# A nanobody against acylphosphatase, mutation by mutation

The nanobody covered a patch of helix and loop on an acylphosphatase from Acidobacteriota. Both parts of this surface mixed hydrophobic side chains with charged ones.

Target sequence: MRVAQRLTISGRVQGVGFRYFALEAAAREGVTGWVRNLVDGRVEAHVEGEMEAVTRLERALRQGPRGARVDHVEVDGQEPTGRFVDFTIR

Starting nanobody: QVQLQESGGGLVQPGGSLRLSCAASGFTFDVLKSTWVRQAPGEGREWVSSIFASSGRPYYADSVKGRFTIARDNVKNTLYLLMDSLKSDDTAVYYCARLDYSTDRISWGQGTQVTVSS

In silico complex, binder last:
């Protein structure tokens, strides 16, 4: 079952390689979408894929890379768009 | 600005093999990830495989695992997709793409047709 989620990630999550961590984690799971830094210091991601793959990706993002401290992850369900063919940085 | 050109497509029988190439030319930036996607007739684009430049680590869609191999030749600045055990479902236009460390720099090729038909 394909699902989509918008994640907003708070903590010490910028300047620690978080976006690059997300790129490889998404490729490992076959998840499409994007990740970006927000001007307020948070990281935002949109993820689309099979439910189990998206769930594993979310778990990986809650952990983050070495050097990150993830304090909170807000998850909002979305309708899958089918528009993403890769996972990119925005 | 980098330019990408795919080649190596063609007509092949089921069970056959092809090697696709994607040559990069022009002004190049540091590459982060190289990707193959495909688009079958009447369908949306489907991610096939990616390879990360610094680690060399490849990833594959479930539909192609064990049959396709992605590889990158850094000296020739060329991305490859080795396709074995081809099936009719693999018929598509195959596009290469690269994501550079610049966040706005996704470059796409023009595509190469692969047709698997008896």

All structures and changes in binding were computed, not measured. Residues are numbered sequentially along each chain, without an antibody scheme. Each step modified the working design, meaning the best so far, and was compared with it.

## Step 1: L32R

The binder's Leu32, in CDR1, rested against target Tyr20 and Leu23. With arginine there, predicted binding was reduced, and leucine stayed. No reliable pose emerged, but a charge probably suited this hydrophobic spot poorly.

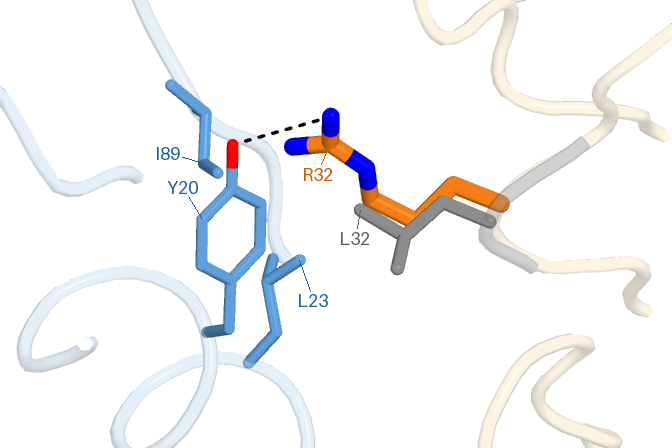
L32R near Tyr20, Leu23 and Ile89, with the old side chain gray, the new one orange and target residues blue. In every panel, a dashed line is a polar contact in that particular model; only those that persist from model to model count as bonds in the text.

## Step 2: F29S and R57N

The binder's Phe29, in CDR1, had no stable target contact, while Arg57, in CDR2, formed a salt bridge with target Glu24. Substituting serine and asparagine was predicted to boost binding greatly, and both mutations were kept. Ser29 also lacked stable contact, and Asn57 hydrogen-bonded to Glu24. These contacts did not explain the gain, and neither mutation was tested alone.

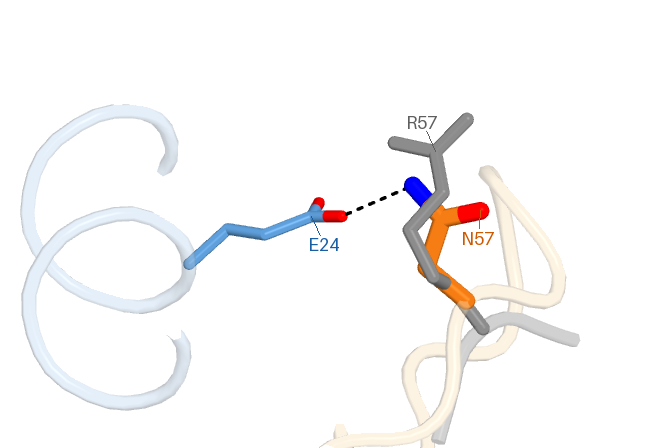
R57N beside target Glu24.

## Step 3: Y59W

In CDR2, Tyr59 hydrogen-bonded to target Glu24 and lay against Glu24, Ala27 and Arg28. The predicted effect of tryptophan was strongly negative, so it was dropped. The complex could not be modelled confidently; the larger ring, lacking a hydroxyl, may have fitted the helix badly.

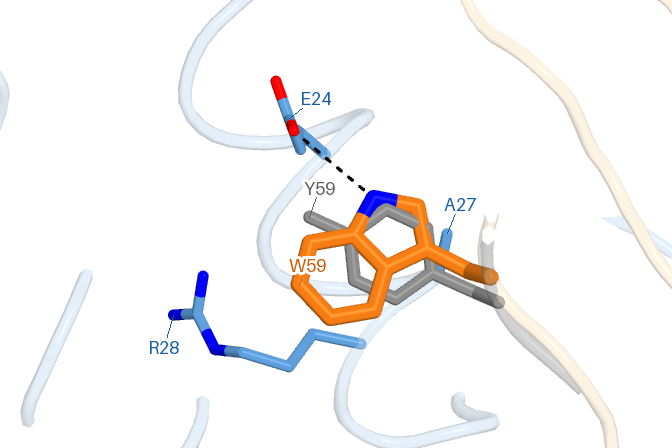
Y59W with target Glu24, Ala27 and Arg28.

## Step 4: T35N and S55N

The binder's Thr35 (CDR1) touched and hydrogen-bonded to target Asp86, and its Ser55 (CDR2) hydrogen-bonded to target Glu24. Changing both to asparagine sharply reduced predicted binding, and neither mutation was retained. The pose was uncertain. Longer side chains may have disturbed either bond, but their effects could not be separated.

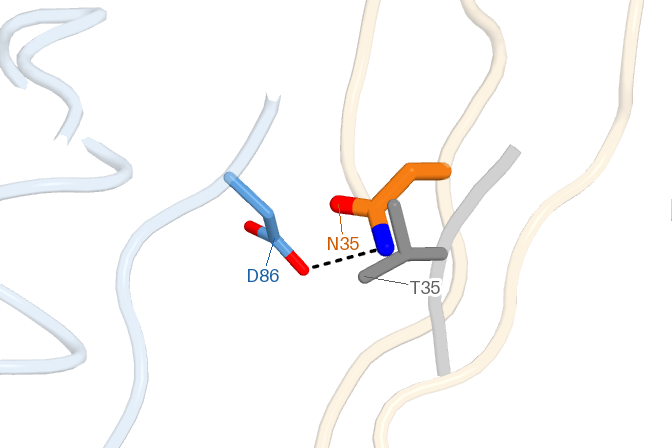
T35N beside target Asp86.

## Step 5: F52R

Phe52, in CDR2, covered Leu23, Glu24 and Ala27 on the target helix. Arginine was predicted to diminish binding greatly and was discarded. It gave no dependable pose, although the result suggested that a positive charge near Glu24 could not replace hydrophobic packing.

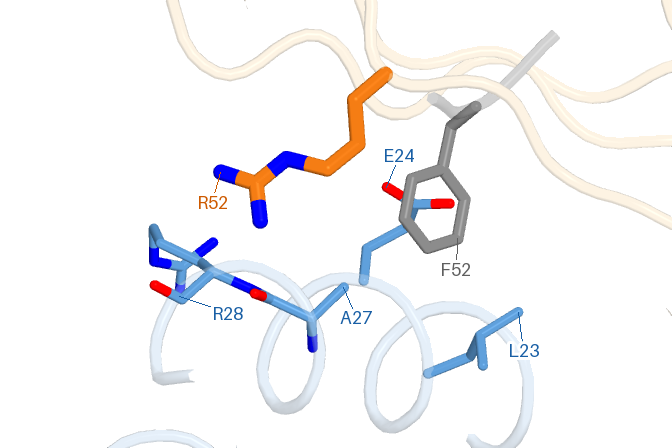
F52R with target Leu23, Glu24, Ala27 and Arg28.

## Step 6: F52H

Histidine next replaced the same helix-covering Phe52. Predicted binding fell steeply, and phenylalanine remained. The pose was again unresolved. Histidine is aromatic but smaller and more polar, so this position probably needed hydrophobic bulk more than simply a ring.

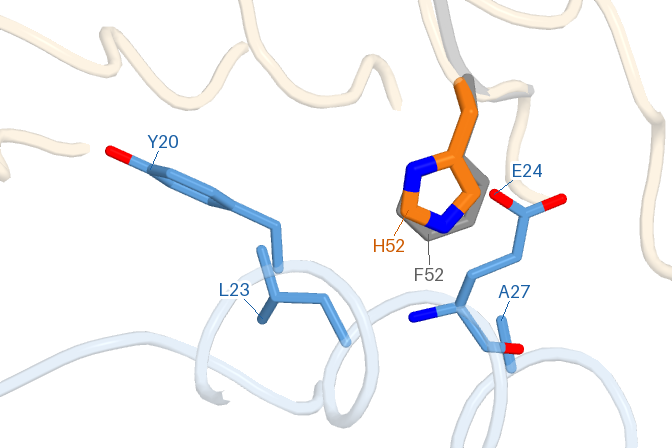
F52H laid onto the earlier design's pose, with target Tyr20, Leu23, Glu24 and Ala27.

## Step 7: Y59M

Methionine replaced the binder's Tyr59, which contacted target Glu24, Ala27 and Arg28. The predicted effect was strongly negative, leaving the working design as it was. No trustworthy pose resulted. Methionine and tryptophan both lack tyrosine's shape and hydroxyl, suggesting that hydrophobicity alone was insufficient here.

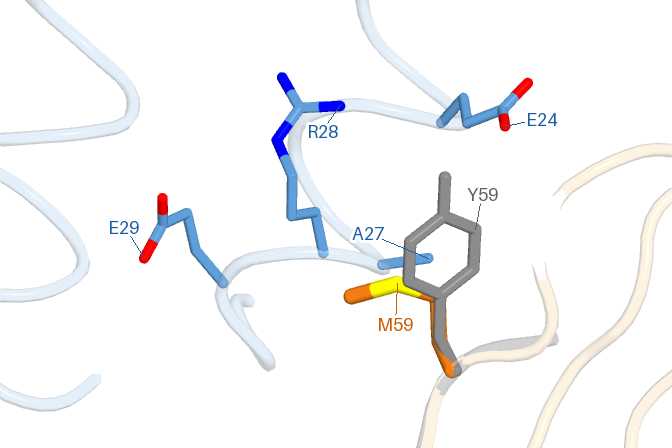
Y59M laid onto the earlier design's pose, with target Glu24, Ala27, Arg28 and Glu29.

## Step 8: S50N

Ser50, in CDR2, only grazed target Asp86. Asparagine was predicted to diminish binding and was not kept. It brushed both Ala27 and Asp86 on the target, perhaps crowding a space better suited to serine.

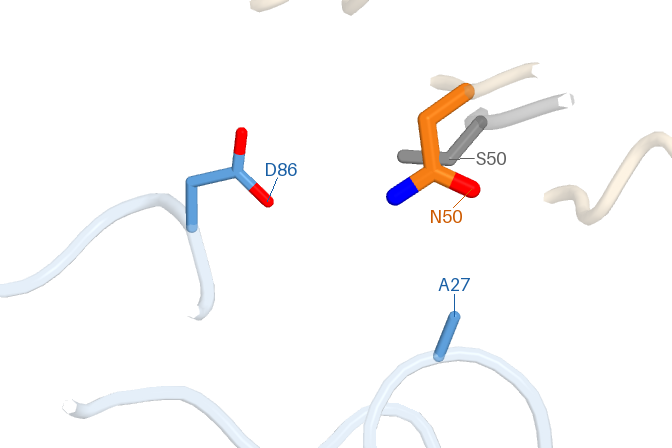
S50N with target Ala27 and Asp86.

## Step 9: K33V

In CDR1, Lys33 made a salt bridge with target Asp86 and a hydrogen bond to the backbone of target Phe87. Valine greatly reduced predicted binding, so lysine stayed. The variant could not be placed reliably, but a short, nonpolar side chain can make neither interaction, which likely explained the loss.

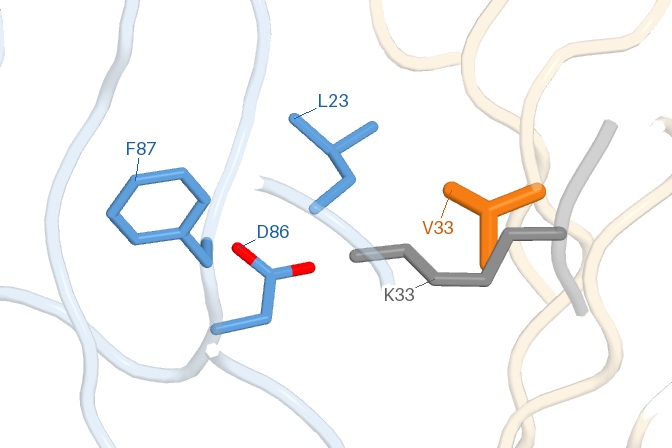
K33V with target Leu23, Asp86 and Phe87.

## Step 10: Y101R

Tyr101, in CDR3, leaned on target Tyr20. Predicted binding improved with arginine, which joined the working design. Arg101 still lay against Tyr20, while the binder's Asp104 gained a salt bridge with target Arg19 and contact with target Ile89. The benefit may therefore have come indirectly, through a shift in CDR3.

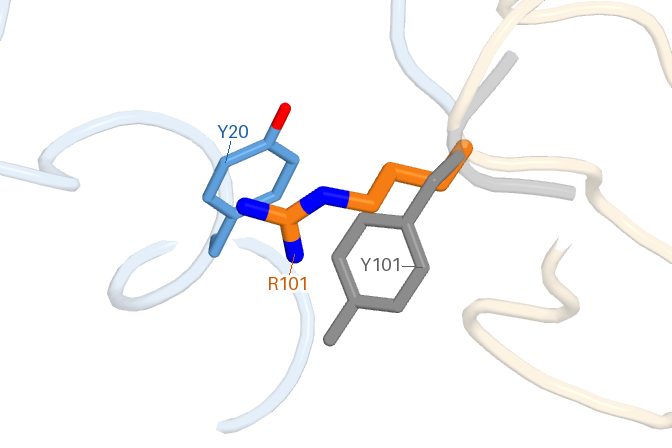
Y101R beside target Tyr20.

## Step 11: L99Q

Leu99, also in CDR3, sat against target Leu23. Glutamine left predicted binding essentially unchanged and was not carried forward. Gln99 instead touched target Thr88 and hydrogen-bonded to the backbone of Ile89, while the binder's Asp104 lost its salt bridge with Arg19. The gains and losses plausibly cancelled.

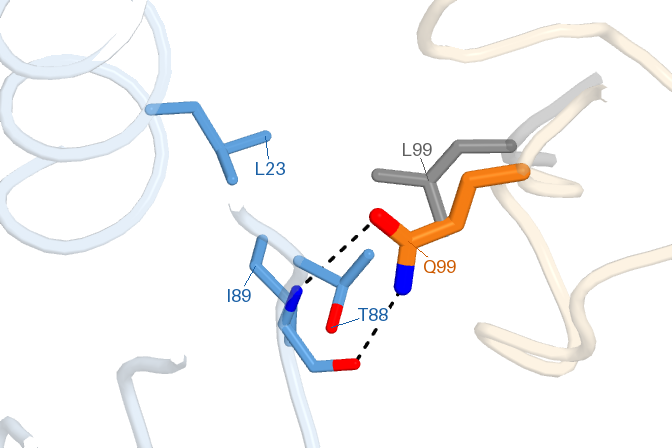
L99Q with target Leu23, Thr88 and Ile89.

## Step 12: S50H

Histidine replaced the binder's Ser50, which lightly touched target Asp86. The predicted effect was strongly negative, and serine was retained. There was no credible pose to inspect, but the penalty grew with size from asparagine to histidine, suggesting limited room.

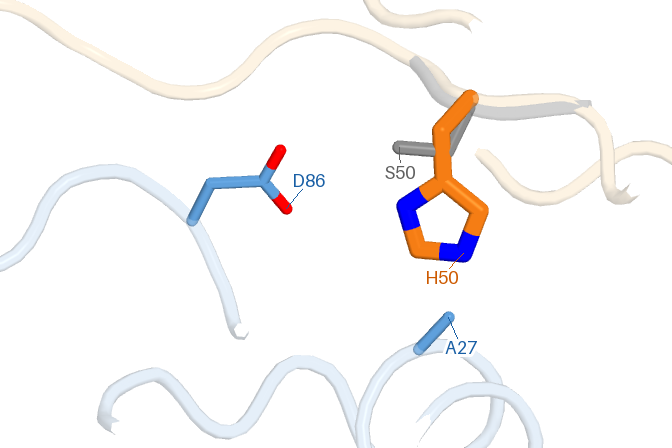
S50H laid onto the earlier design's pose, with target Ala27 and Asp86.

## Step 13: R101N

The binder's Arg101 rested on target Tyr20. Asparagine was predicted to diminish binding severely, so arginine stayed. Asn101 made a hydrogen bond to Tyr20 in place of the packing. Tyrosine and arginine both offer broad surfaces, which a short polar side chain apparently could not replace.

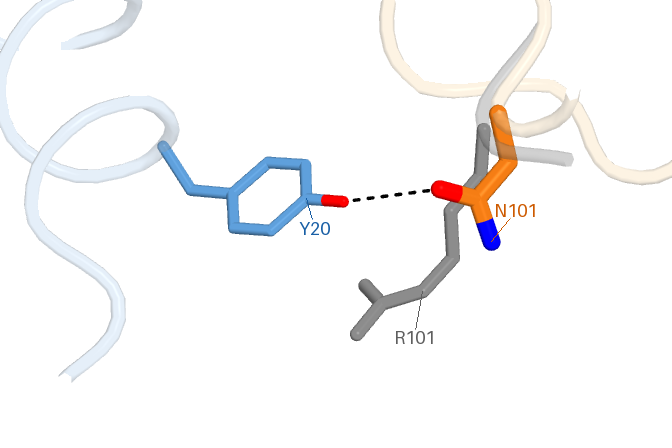
R101N beside target Tyr20.

## Step 14: D104E

In CDR3, Asp104 formed a salt bridge with target Arg19 and touched target Ile89. The predicted effect of glutamate was positive, and it entered the working design. Glu104 kept the same partners, so the contacts alone did not explain the gain. Its extra methylene may have allowed a more comfortable reach.

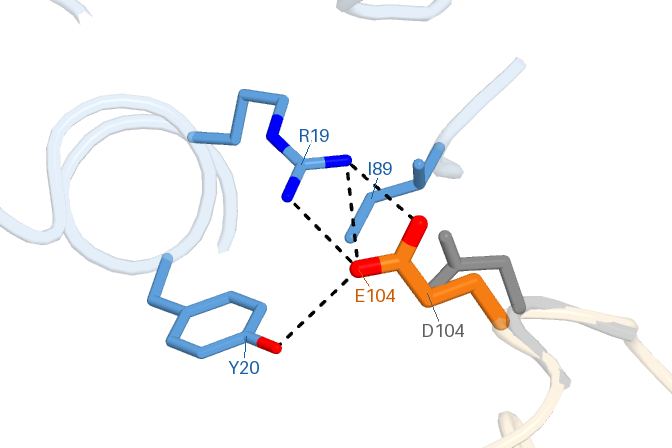
D104E with target Arg19, Tyr20 and Ile89.

## Step 15: L99R

Arginine replaced the binder's Leu99, which contacted target Leu23. Predicted binding was greatly reduced, and the mutation was dropped. Arg99 traded that contact for a hydrogen bond to the backbone of target Ile89, and the binder's Glu104 lost its packing against Ile89. Glutamine had made a similar trade without penalty, so arginine's length or charge was the likelier problem.

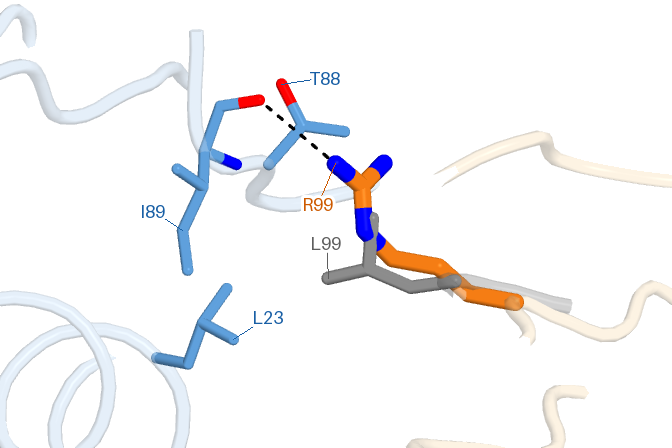
L99R with target Leu23, Thr88 and Ile89.

## Step 16: A53P and E104D

The binder's Ala53, in CDR2, had no lasting target contact, whereas its Glu104 engaged target Arg19 and Ile89. Proline and aspartate together were predicted to diminish binding, and neither was kept. Pro53 made no stable contact, Asp104 retained both partners, and the binder's Thr35 lost its packing against target Asp86. Reversing D104E probably contributed, while proline's share remained unknown.

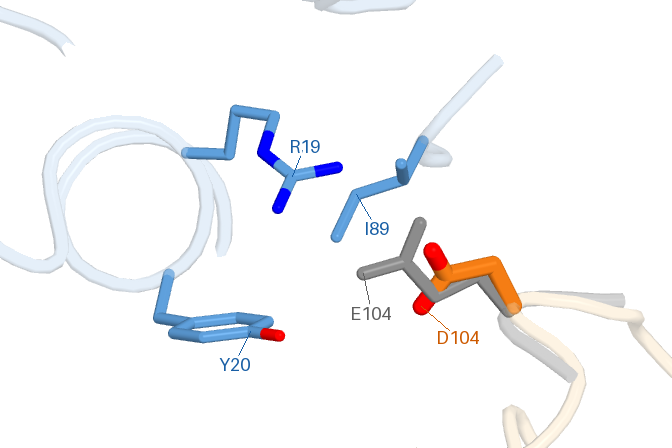
E104D with target Arg19, Tyr20 and Ile89.

## The final design

The best design came from step 14 and carried F29S, R57N, Y101R and D104E. Its predicted binding was far better than the starting nanobody's, and its interface was modelled with confidence.

Final nanobody: QVQLQESGGGLVQPGGSLRLSCAASGFTSDVLKSTWVRQAPGEGREWVSSIFASSGNPYYADSVKGRFTIARDNVKNTLYLLMDSLKSDDTAVYYCARLDRSTERISWGQGTQVTVSS

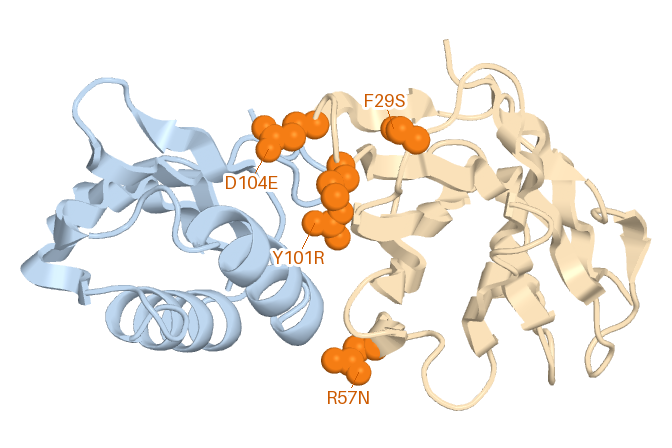
The whole final complex, with the target pale blue, the binder pale orange and side chains that differ from the start as orange spheres.

## What this target wants from a binder

Along the target helix, the predictions favored hydrophobic binder residues: Leu32 against Tyr20, and Phe52 over Leu23 and Ala27. They also favored the binder's Tyr59, which combined packing with a hydrogen bond to target Glu24. The binder's Ser55 and Asn57 bonded to the same glutamate, though each was tested only in a pair of mutations.

Charge pairing was favored between binder Lys33 and target Asp86, with Thr35 bonding alongside, and between binder Glu104 and target Arg19, where glutamate outranked aspartate. Binder position 101 did best with arginine, perhaps indirectly, since its Tyr20 contact did not persist in the final model. Framework residues Val37, Arg45, Trp47 and Trp108 surrounded target Val85 but were never varied.

The predictions disfavored arginine at binder positions 32, 52 and 99, histidine at 52, tryptophan or methionine at 59, larger residues at 50, and the short replacements tried at 33 and 101. Position 99 tolerated leucine or glutamine. At both 99 and 101, exchanging existing packing for a new hydrogen bond brought no predicted gain.